Q: What surface of the target does the binder cover?

A: The target is a bacterial AMP-binding enzyme C-terminal domain-containing protein. The covered patch combines a glycine turn between strands, a short stretch of helix, and loops bearing charged side chains. The structures and binding effects discussed here all come from computation, and none is an experimental measurement.

Q: Here are the sequences, with the binder an 80-residue helical minibinder.

Target: MVGRRATDLIKCGGFKIGAGEIETCLLEHPDVAEVAVVGEPDDDLGERIVAFVVARDPARPPPAEQLVDLVARALAPHKRPRDVRFVEALPRNAMGKVIKARLSRP

Starting binder: SLRLEARRFAEKMLRRQRKLMPSFKERKEVLRDPGFKQLMFDAIRDNFRDENPDFSPEMERVLRKEFDLAAEEILKMPNQ

Modelled complex:
Amino acid sequence: MVGRRATDLIKCGGFKIGAGEIETCLLEHPDVAEVAVVGEPDDDLGERIVAFVVARDPARPPPAEQLVDLVARALAPHKRPRDVRFVEALPRNAMGKVIKARLSRP
Amino acid sequence: SLRLEARRFAEKMLRRQRKLMPSFKERKEVLRDPGFKQLMFDAIRDNFRDENPDFSPEMERVLRKEFDLAAEEILKMPNQ
Repeated sequence: MVGRRATDLIKCGGFKIGAGEIETCLLEHPDVAEVAVVGEPDDDLGERIVAFVVARDPARPPPAEQLVDLVARALAPHKRPRDVRFVEALPRNAMGKVIKARLSRP
Repeated sequence: SLRLEARRFAEKMLRRQRKLMPSFKERKEVLRDPGFKQLMFDAIRDNFRDENPDFSPEMERVLRKEFDLAAEEILKMPNQ
């Protein structure tokens, strides 16, 4: 078991929440092609959960609220993304892995 | 004292955790669900341990007691 442990856990509201389980949940949505979930600094929660989503059809992305509700129902309400950002592509290294550091903004 | 520190920490974390629930109804209901209540305590314990380098089984037992008492007080309050 090897991975990016520092970027796989989001400390939101005192919970340690796995970015990967949220990503897996969102990838089950038929209109989601790719997703990367990160924690961003949040003054109130410590970190807030943000989902960067590549829609299968860029002209017709699913409503952000539909994706938030999917996570809340399939996993748990406290694991829902606070923000969903639709993007044209996820940044990837030469190995094809998402570079989550390029998604977070100060 | 350890007991007072643990109680203040549990109360702070419970307020944060309950803010993540989408409704007032769910804010109480999560404390009645033994499985989710355990998840809430696990998160509180992990955060307390991160802030307390000398964390011990005794400190965990005290934290558990104060968490349970704080949760019971919330359940006794009128709904908000």

What happens with Met13→Leu + Leu20→Thr + Phe36→Leu in the binder?

A: In helix 1, Met13 touches the target's Gly14, while Leu20 nestles among its Cys12, Phe15, Leu45 and His78. Phe36, in helix 3, meets target Phe15 and His78. The variant is predicted to be harmful, and its placement is uncertain. Smaller side chains at 20 and 36 may leave the hydrophobic patch poorly covered.

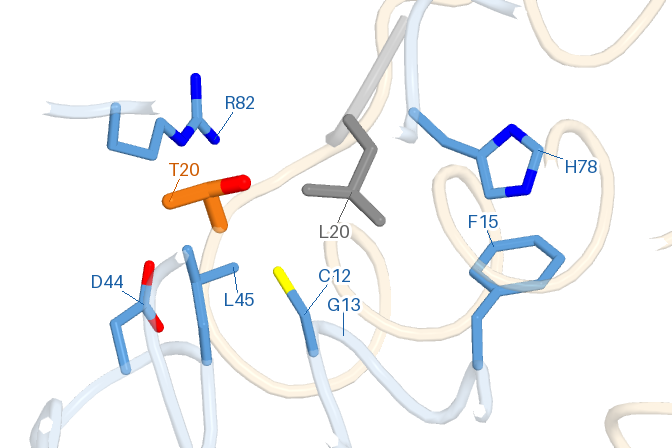
Leu20→Thr, overlaid on the earlier pose near target Phe15, Leu45 and His78, with the old side chain gray, the new one orange and target residues blue. These views use one predicted model apiece and draw its polar contacts as dashes; the text counts only contacts that most of the models share.

Q: What about Met13→Ser + Arg16→His + Lys19→His?

A: Along helix 1, Met13 and Arg16 cover the target's Gly14 and Gly13, and Lys19 forms a salt bridge with its Asp44. This set is predicted to be very harmful. No reliable arrangement emerges, but shorter side chains plausibly lose reach, and a mostly neutral histidine replaces lysine's charge poorly.

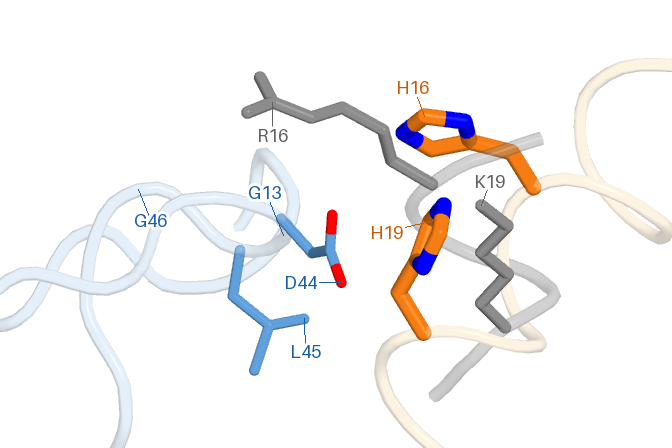
Lys19→His and Arg16→His beside target Gly13, Asp44 and Leu45.

Q: And Arg16→Met + Val30→Ile + Phe36→Met?

A: Arg16 lies against target Gly13 and Phe36 against target Phe15 and His78; Val30, in helix 2, has no lasting contact. The combination is predicted to be harmless, with no real gain, and is not kept. Met16 adds target Leu45, Met36 loses Phe15, and Ile30 stays off the interface. A gain and a loss may be cancelling.

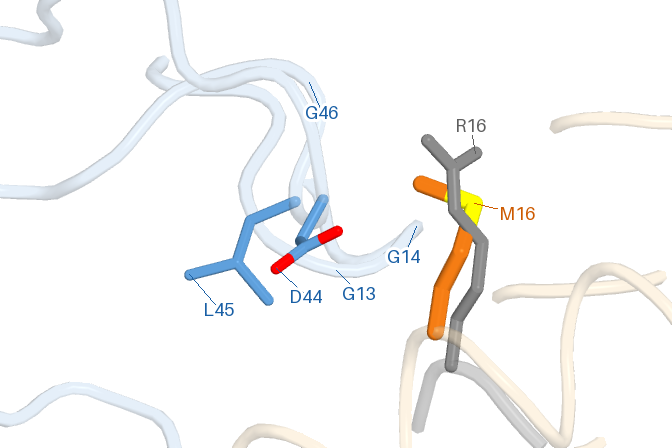
Arg16→Met near target Gly13 and Leu45.

Q: How does Asp46→Glu + Asn47→His fare?

A: Both sit in helix 3. Asp46 does not engage the target, whereas Asn47 hydrogen-bonds to the backbone of its Gly14. The pair is predicted to be harmful, leaving the binding mode unresolved. A histidine ring may be unable to reproduce the small amide's bonding geometry.

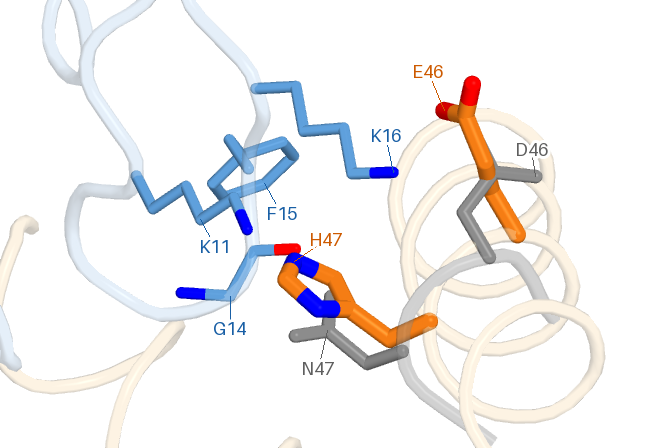
Asn47→His and Asp46→Glu near target Lys11, Gly14 and Phe15.

Q: What does Arg16→His + Leu20→Glu do?

A: Arg16 touches target Gly13. Leu20 fills the hydrophobic patch, and its backbone hydrogen-bonds to target Arg80. These mutations are predicted to be harmful. The complex is too uncertain to read, though burying a carboxylate between target Phe15 and Leu45 would probably be costly.

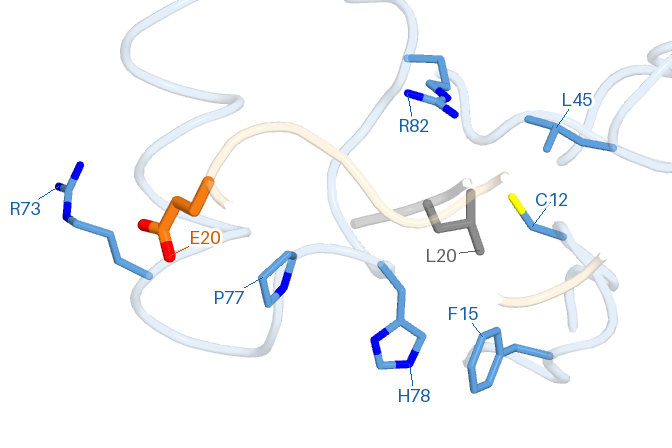
Leu20→Glu, overlaid on the earlier pose among target Cys12, Phe15, Leu45 and His78.

Q: Suppose the variant is Met13→His + Gln17→Trp.

A: These residues lie a helical turn apart, Met13 against target Gly14 and Gln17 against target Phe15. Replacing them is predicted to be harmful, and the binder finds no dependable position. Rigid rings may fit badly where flexible chains follow the target's turn.

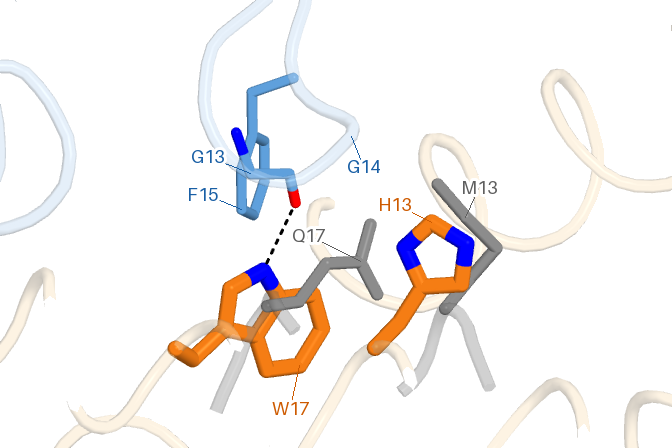
Gln17→Trp and Met13→His beside target Gly13, Gly14 and Phe15.

Q: What of Gln17→His + Pro22→Ile + Ala43→Trp?

A: Gln17 and helix 3's Ala43 both touch target Phe15. Pro22, in the loop after helix 1, meets target Pro77. The change is predicted to be severely harmful, with no trustworthy docking. Tryptophan may overfill a space that suits alanine, although the other mutations could contribute.

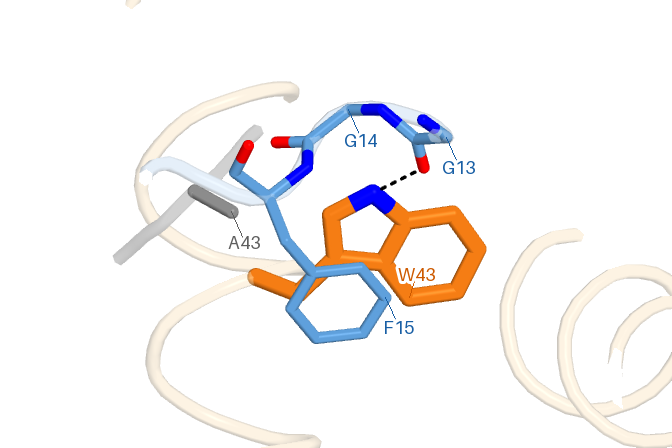
Ala43→Trp near target Gly14 and Phe15.

Q: How about Met21→Phe + Pro22→Leu + Phe36→Tyr?

A: In the loop, Met21 touches target His78 and Pro22 target Pro77, while Phe36 contacts target Phe15 and His78. Together the mutations are predicted to be helpful, and this variant becomes the current lead. Phe21 rests on Pro77, Leu22 reaches target Arg80, and the binder's Glu26 gains a salt bridge to that arginine. Tyr36 contacts Pro77 and His78, hydrogen-bonding to the histidine's backbone and side chain. Its hydroxyl plausibly adds a polar anchor, but the credit belongs to the set.

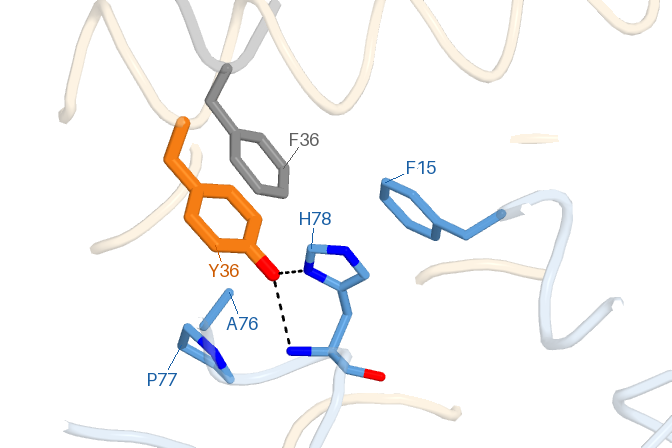
Phe36→Tyr beside target Phe15, Ala76, Pro77 and His78.

Q: On that lead, what does Arg16→Met + Leu20→Lys give?

A: Arg16 touches target Gly13, as does Leu20, which still occupies the hydrophobic patch. This pair is predicted to be strongly harmful. Its pose cannot be trusted, but lysine would bring a positive charge into nonpolar surroundings near target arginines.

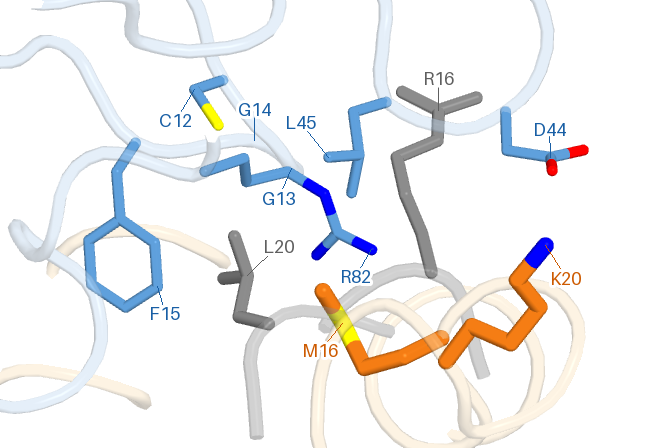
Leu20→Lys and Arg16→Met, overlaid on the earlier pose near target Gly13, Phe15, Leu45 and Arg82.

Q: And Gln17→His + Leu22→Met + Asn47→Phe?

A: Gln17 meets target Phe15, Leu22 lies along target Arg80, and Asn47 bonds to the backbone of target Gly14. The variant is predicted to be very harmful, and no clear complex forms in the model. Phenylalanine cannot supply Asn47's hydrogen bond, and position 17 again receives a ring; either could matter.

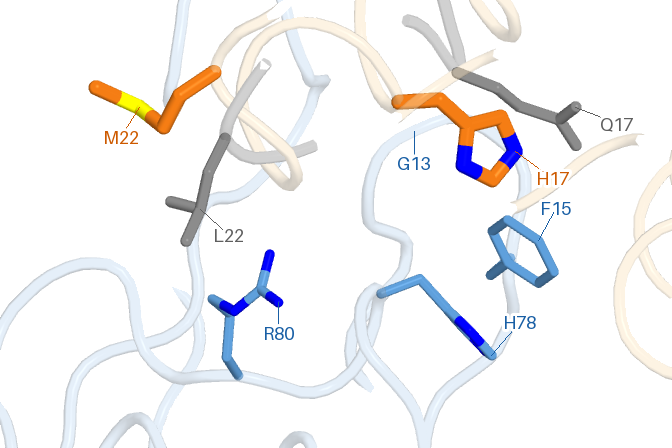
Gln17→His and Leu22→Met, overlaid on the earlier pose near target Phe15, His78 and Arg80.

Q: What about Arg16→Met alone?

A: Arg16 lies against target Gly13. The mutation is predicted to be helpful and joins the current lead. Met16 keeps that contact, while the binder's Leu20 loses touch with target Cys12. The contacts do not explain the gain, though an uncharged chain may suit the surface near target Leu45. This result also points to Lys20 as the problem when the two were paired.

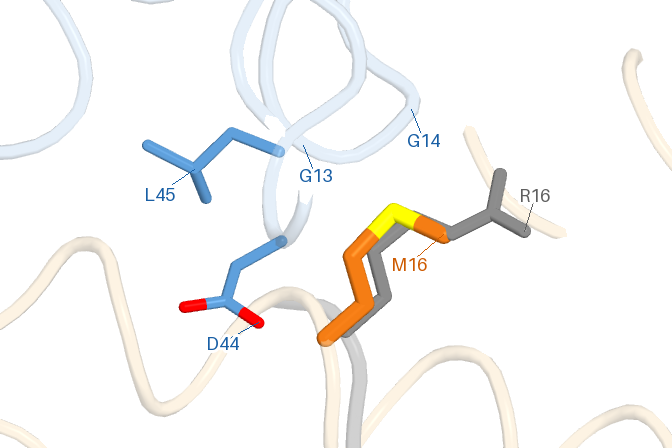
Arg16→Met beside target Gly13, Gly14, Asp44 and Leu45.

Q: What comes of Arg27→Phe + Lys76→Ala?

A: The binder's Arg27, in helix 2, and Lys76, in helix 4, make no persistent target contact. Changing them is predicted to be helpful, so both enter the current lead. Neither new residue reaches the target, but the binder's Phe21 now also touches target His78. Any benefit is probably indirect, perhaps through the binder's own packing or its reduced positive charge.

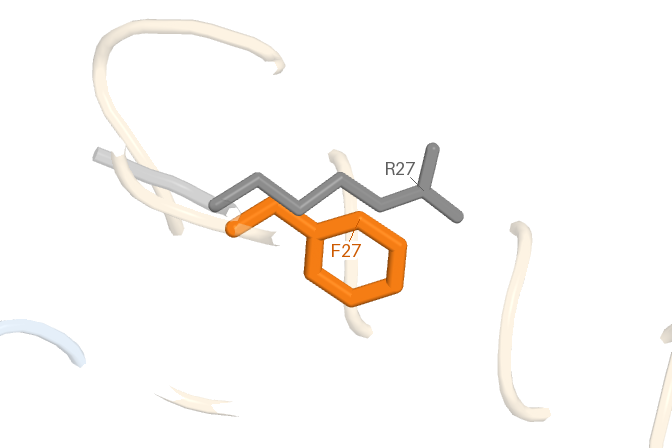
Arg27→Phe, with no target residue close enough to be drawn.

Q: How does Leu22→Ile + Tyr36→Phe + Leu39→Phe compare?

A: Leu22 contacts target Arg80. Tyr36 lies against target Ala76, Pro77 and His78 and hydrogen-bonds to the histidine, while Leu39, also in helix 3, grazes target Phe15. The set is predicted to be highly harmful. Ile22 keeps Arg80 and Phe39 meets Phe15 and His78, but Phe36 retains only its nonpolar contact with His78. Losing the hydroxyl is a likely cause that the added packing fails to offset.

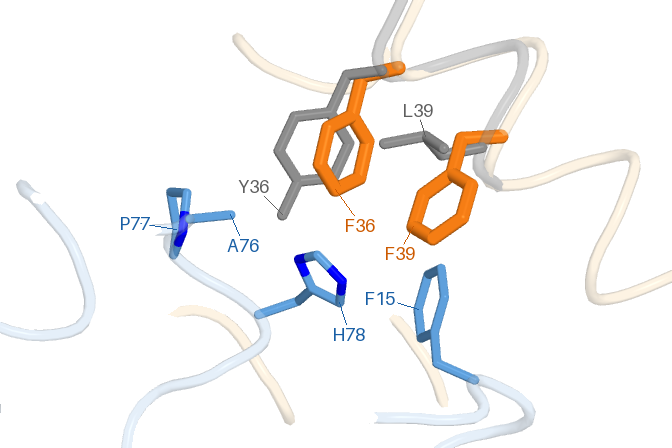
Tyr36→Phe and Leu39→Phe near target Phe15, Ala76, Pro77 and His78.

Q: And Met16→Phe + Phe21→Leu + Tyr36→Leu?

A: Met16 now spans target Gly13 and Leu45, while Phe21 and Tyr36 both cover target Pro77 and His78. This variant is predicted to be severely harmful, and its orientation is undetermined. Removing both rings and the tyrosine's hydrogen bonds probably loosens that side of the interface.

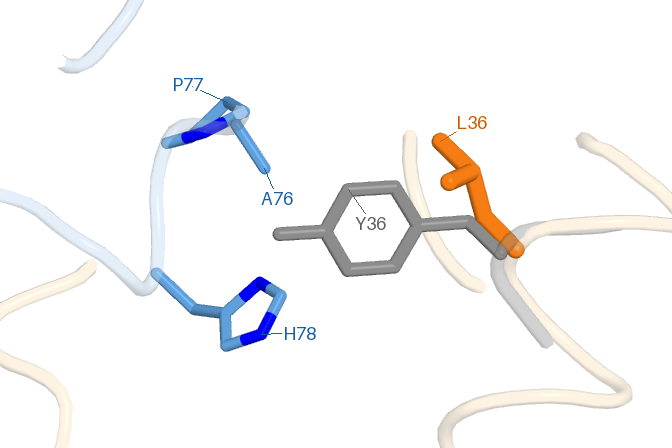
Tyr36→Leu, overlaid on the earlier pose beside target Ala76, Pro77 and His78.

Q: What does Leu39→Ile do?

A: Leu39 only brushes target Phe15. The swap is predicted to be harmless but brings no advantage, so the current lead stands. Ile39 lightly touches Phe15 and target His78, and the binder's Leu20 regains target Cys12. This peripheral position seems to accept either similarly sized side chain.

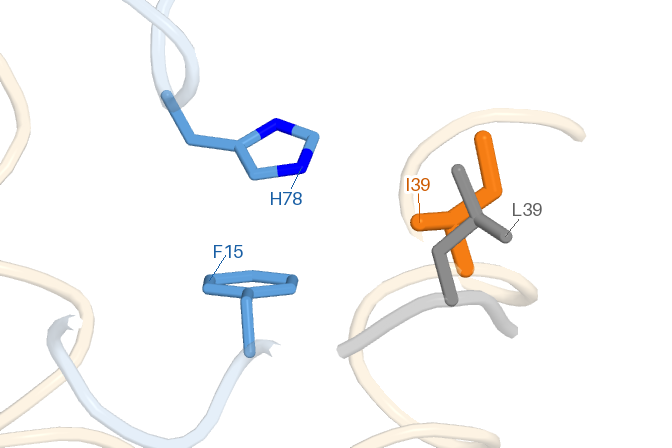
Leu39→Ile near target Phe15 and His78.

Q: What about Met16→Trp + Leu20→Gln + Glu26→Arg?

A: Met16 touches target Gly13 and Leu45, Leu20 fills the hydrophobic patch, and Glu26, in helix 2, pairs with target Arg80. The combination is predicted to be very harmful. New hydrogen bonds do appear, from Trp16 to the backbone of Leu45 and from Gln20 to the target's Cys12 backbone and Arg82. However, the salt bridge disappears, as do the binder's Phe21 contact with target His78, Leu22 contact with Arg80, and Lys19 backbone bond to Arg82. Charge reversal and a buried polar group may outweigh the additions.

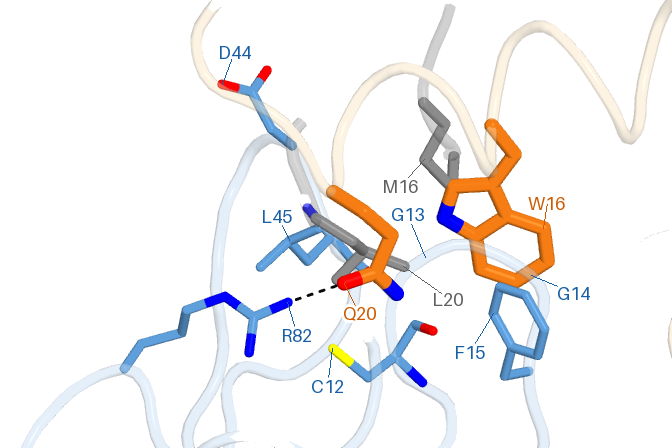
Leu20→Gln and Met16→Trp among target Cys12, Gly13, Phe15, Leu45 and Arg82.

Q: Suppose it is Phe21→His + Tyr36→Leu.

A: Both residues sit against target Pro77 and His78, with Tyr36 supplying hydrogen bonds. The pair is predicted to be strongly harmful, and the model cannot place the binder reliably. Leucine cannot make those bonds, and histidine is a smaller, more polar cover for the proline, so both may contribute.

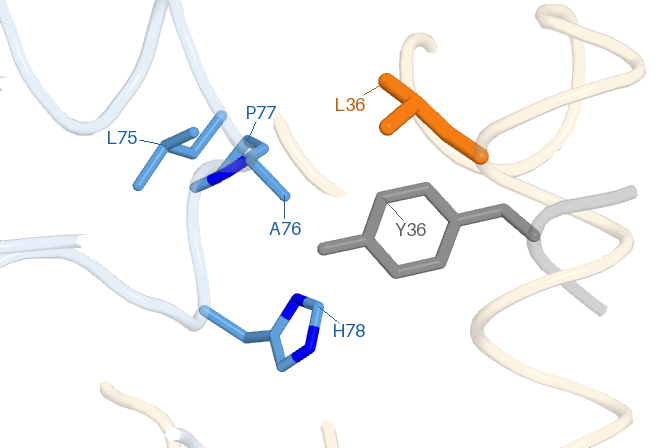
Tyr36→Leu near target Leu75, Ala76, Pro77 and His78.

Q: How does Leu20→Met + Glu26→Gln fare?

A: Leu20 contacts target Gly13, Phe15, Leu45 and His78, and Glu26 forms the salt bridge with target Arg80. These conservative mutations are predicted to be harmful. Met20 keeps leucine's partners and adds target Cys12, while Gln26 touches target Pro77 instead of Arg80. The binder's Lys19 also packs less against target Asp44. The missing charge pair is a plausible cause, though methionine's flexibility could also cost something.

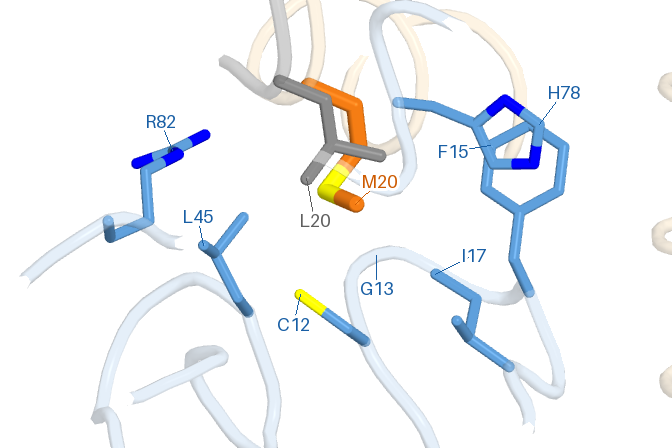
Leu20→Met among target Cys12, Gly13, Phe15, Leu45 and His78.

Q: And Leu22→Pro + Asn47→Glu?

A: Leu22 lies along target Arg80, and Asn47 hydrogen-bonds to the backbone of target Gly14. This variant is predicted to be very harmful. Pro22 still touches Arg80, and Glu47 trades the backbone bond for a salt bridge with target Lys11. That may be a poor exchange, and proline may also constrain the remodelled loop.

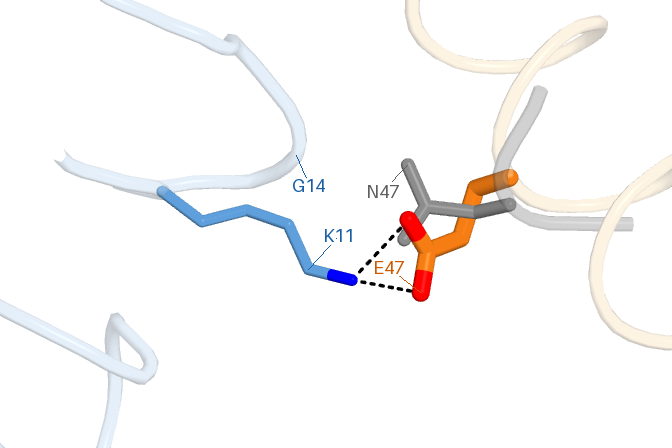
Asn47→Glu near target Lys11 and Gly14.

Q: Which design is best overall?

A: It is the current lead, carrying Arg16→Met + Met21→Phe + Pro22→Leu + Arg27→Phe + Phe36→Tyr + Lys76→Ala. It is predicted to be a large improvement on the start, with a confidently modelled interface.

Final binder: SLRLEARRFAEKMLRMQRKLFLSFKEFKEVLRDPGYKQLMFDAIRDNFRDENPDFSPEMERVLRKEFDLAAEEILAMPNQ

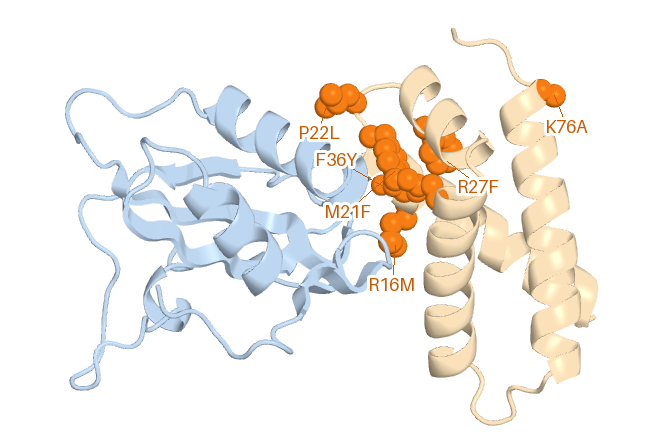
The final complex, with the target pale blue, the binder pale orange and side chains that differ from the start as orange spheres.

Q: What does this target want from a binder?

A: The predictions favor a nonpolar centre, with Leu20 against the target's Phe15, Leu45 and His78, and an uncharged Met16 over its Gly13. They favor aromatic cover for target Pro77 and His78 from Phe21 and Tyr36, with the tyrosine also hydrogen-bonding to the histidine. Around the edge, Lys19 pairs with target Asp44, Glu26 and Leu22 engage target Arg80, and Asn47 bonds to the backbone of target Gly14. Gln17 and a small Ala43 flank target Phe15.

They disfavor polar or charged side chains at binder position 20, rings at 17, bulk at 43, and giving up Tyr36's hydroxyl, Glu26's charge or Asn47's amide. Those warnings are inferences from combined mutations, and only Met16 shows a predicted benefit in isolation. Extra contacts do not ensure better predicted binding when existing ones are lost to make them.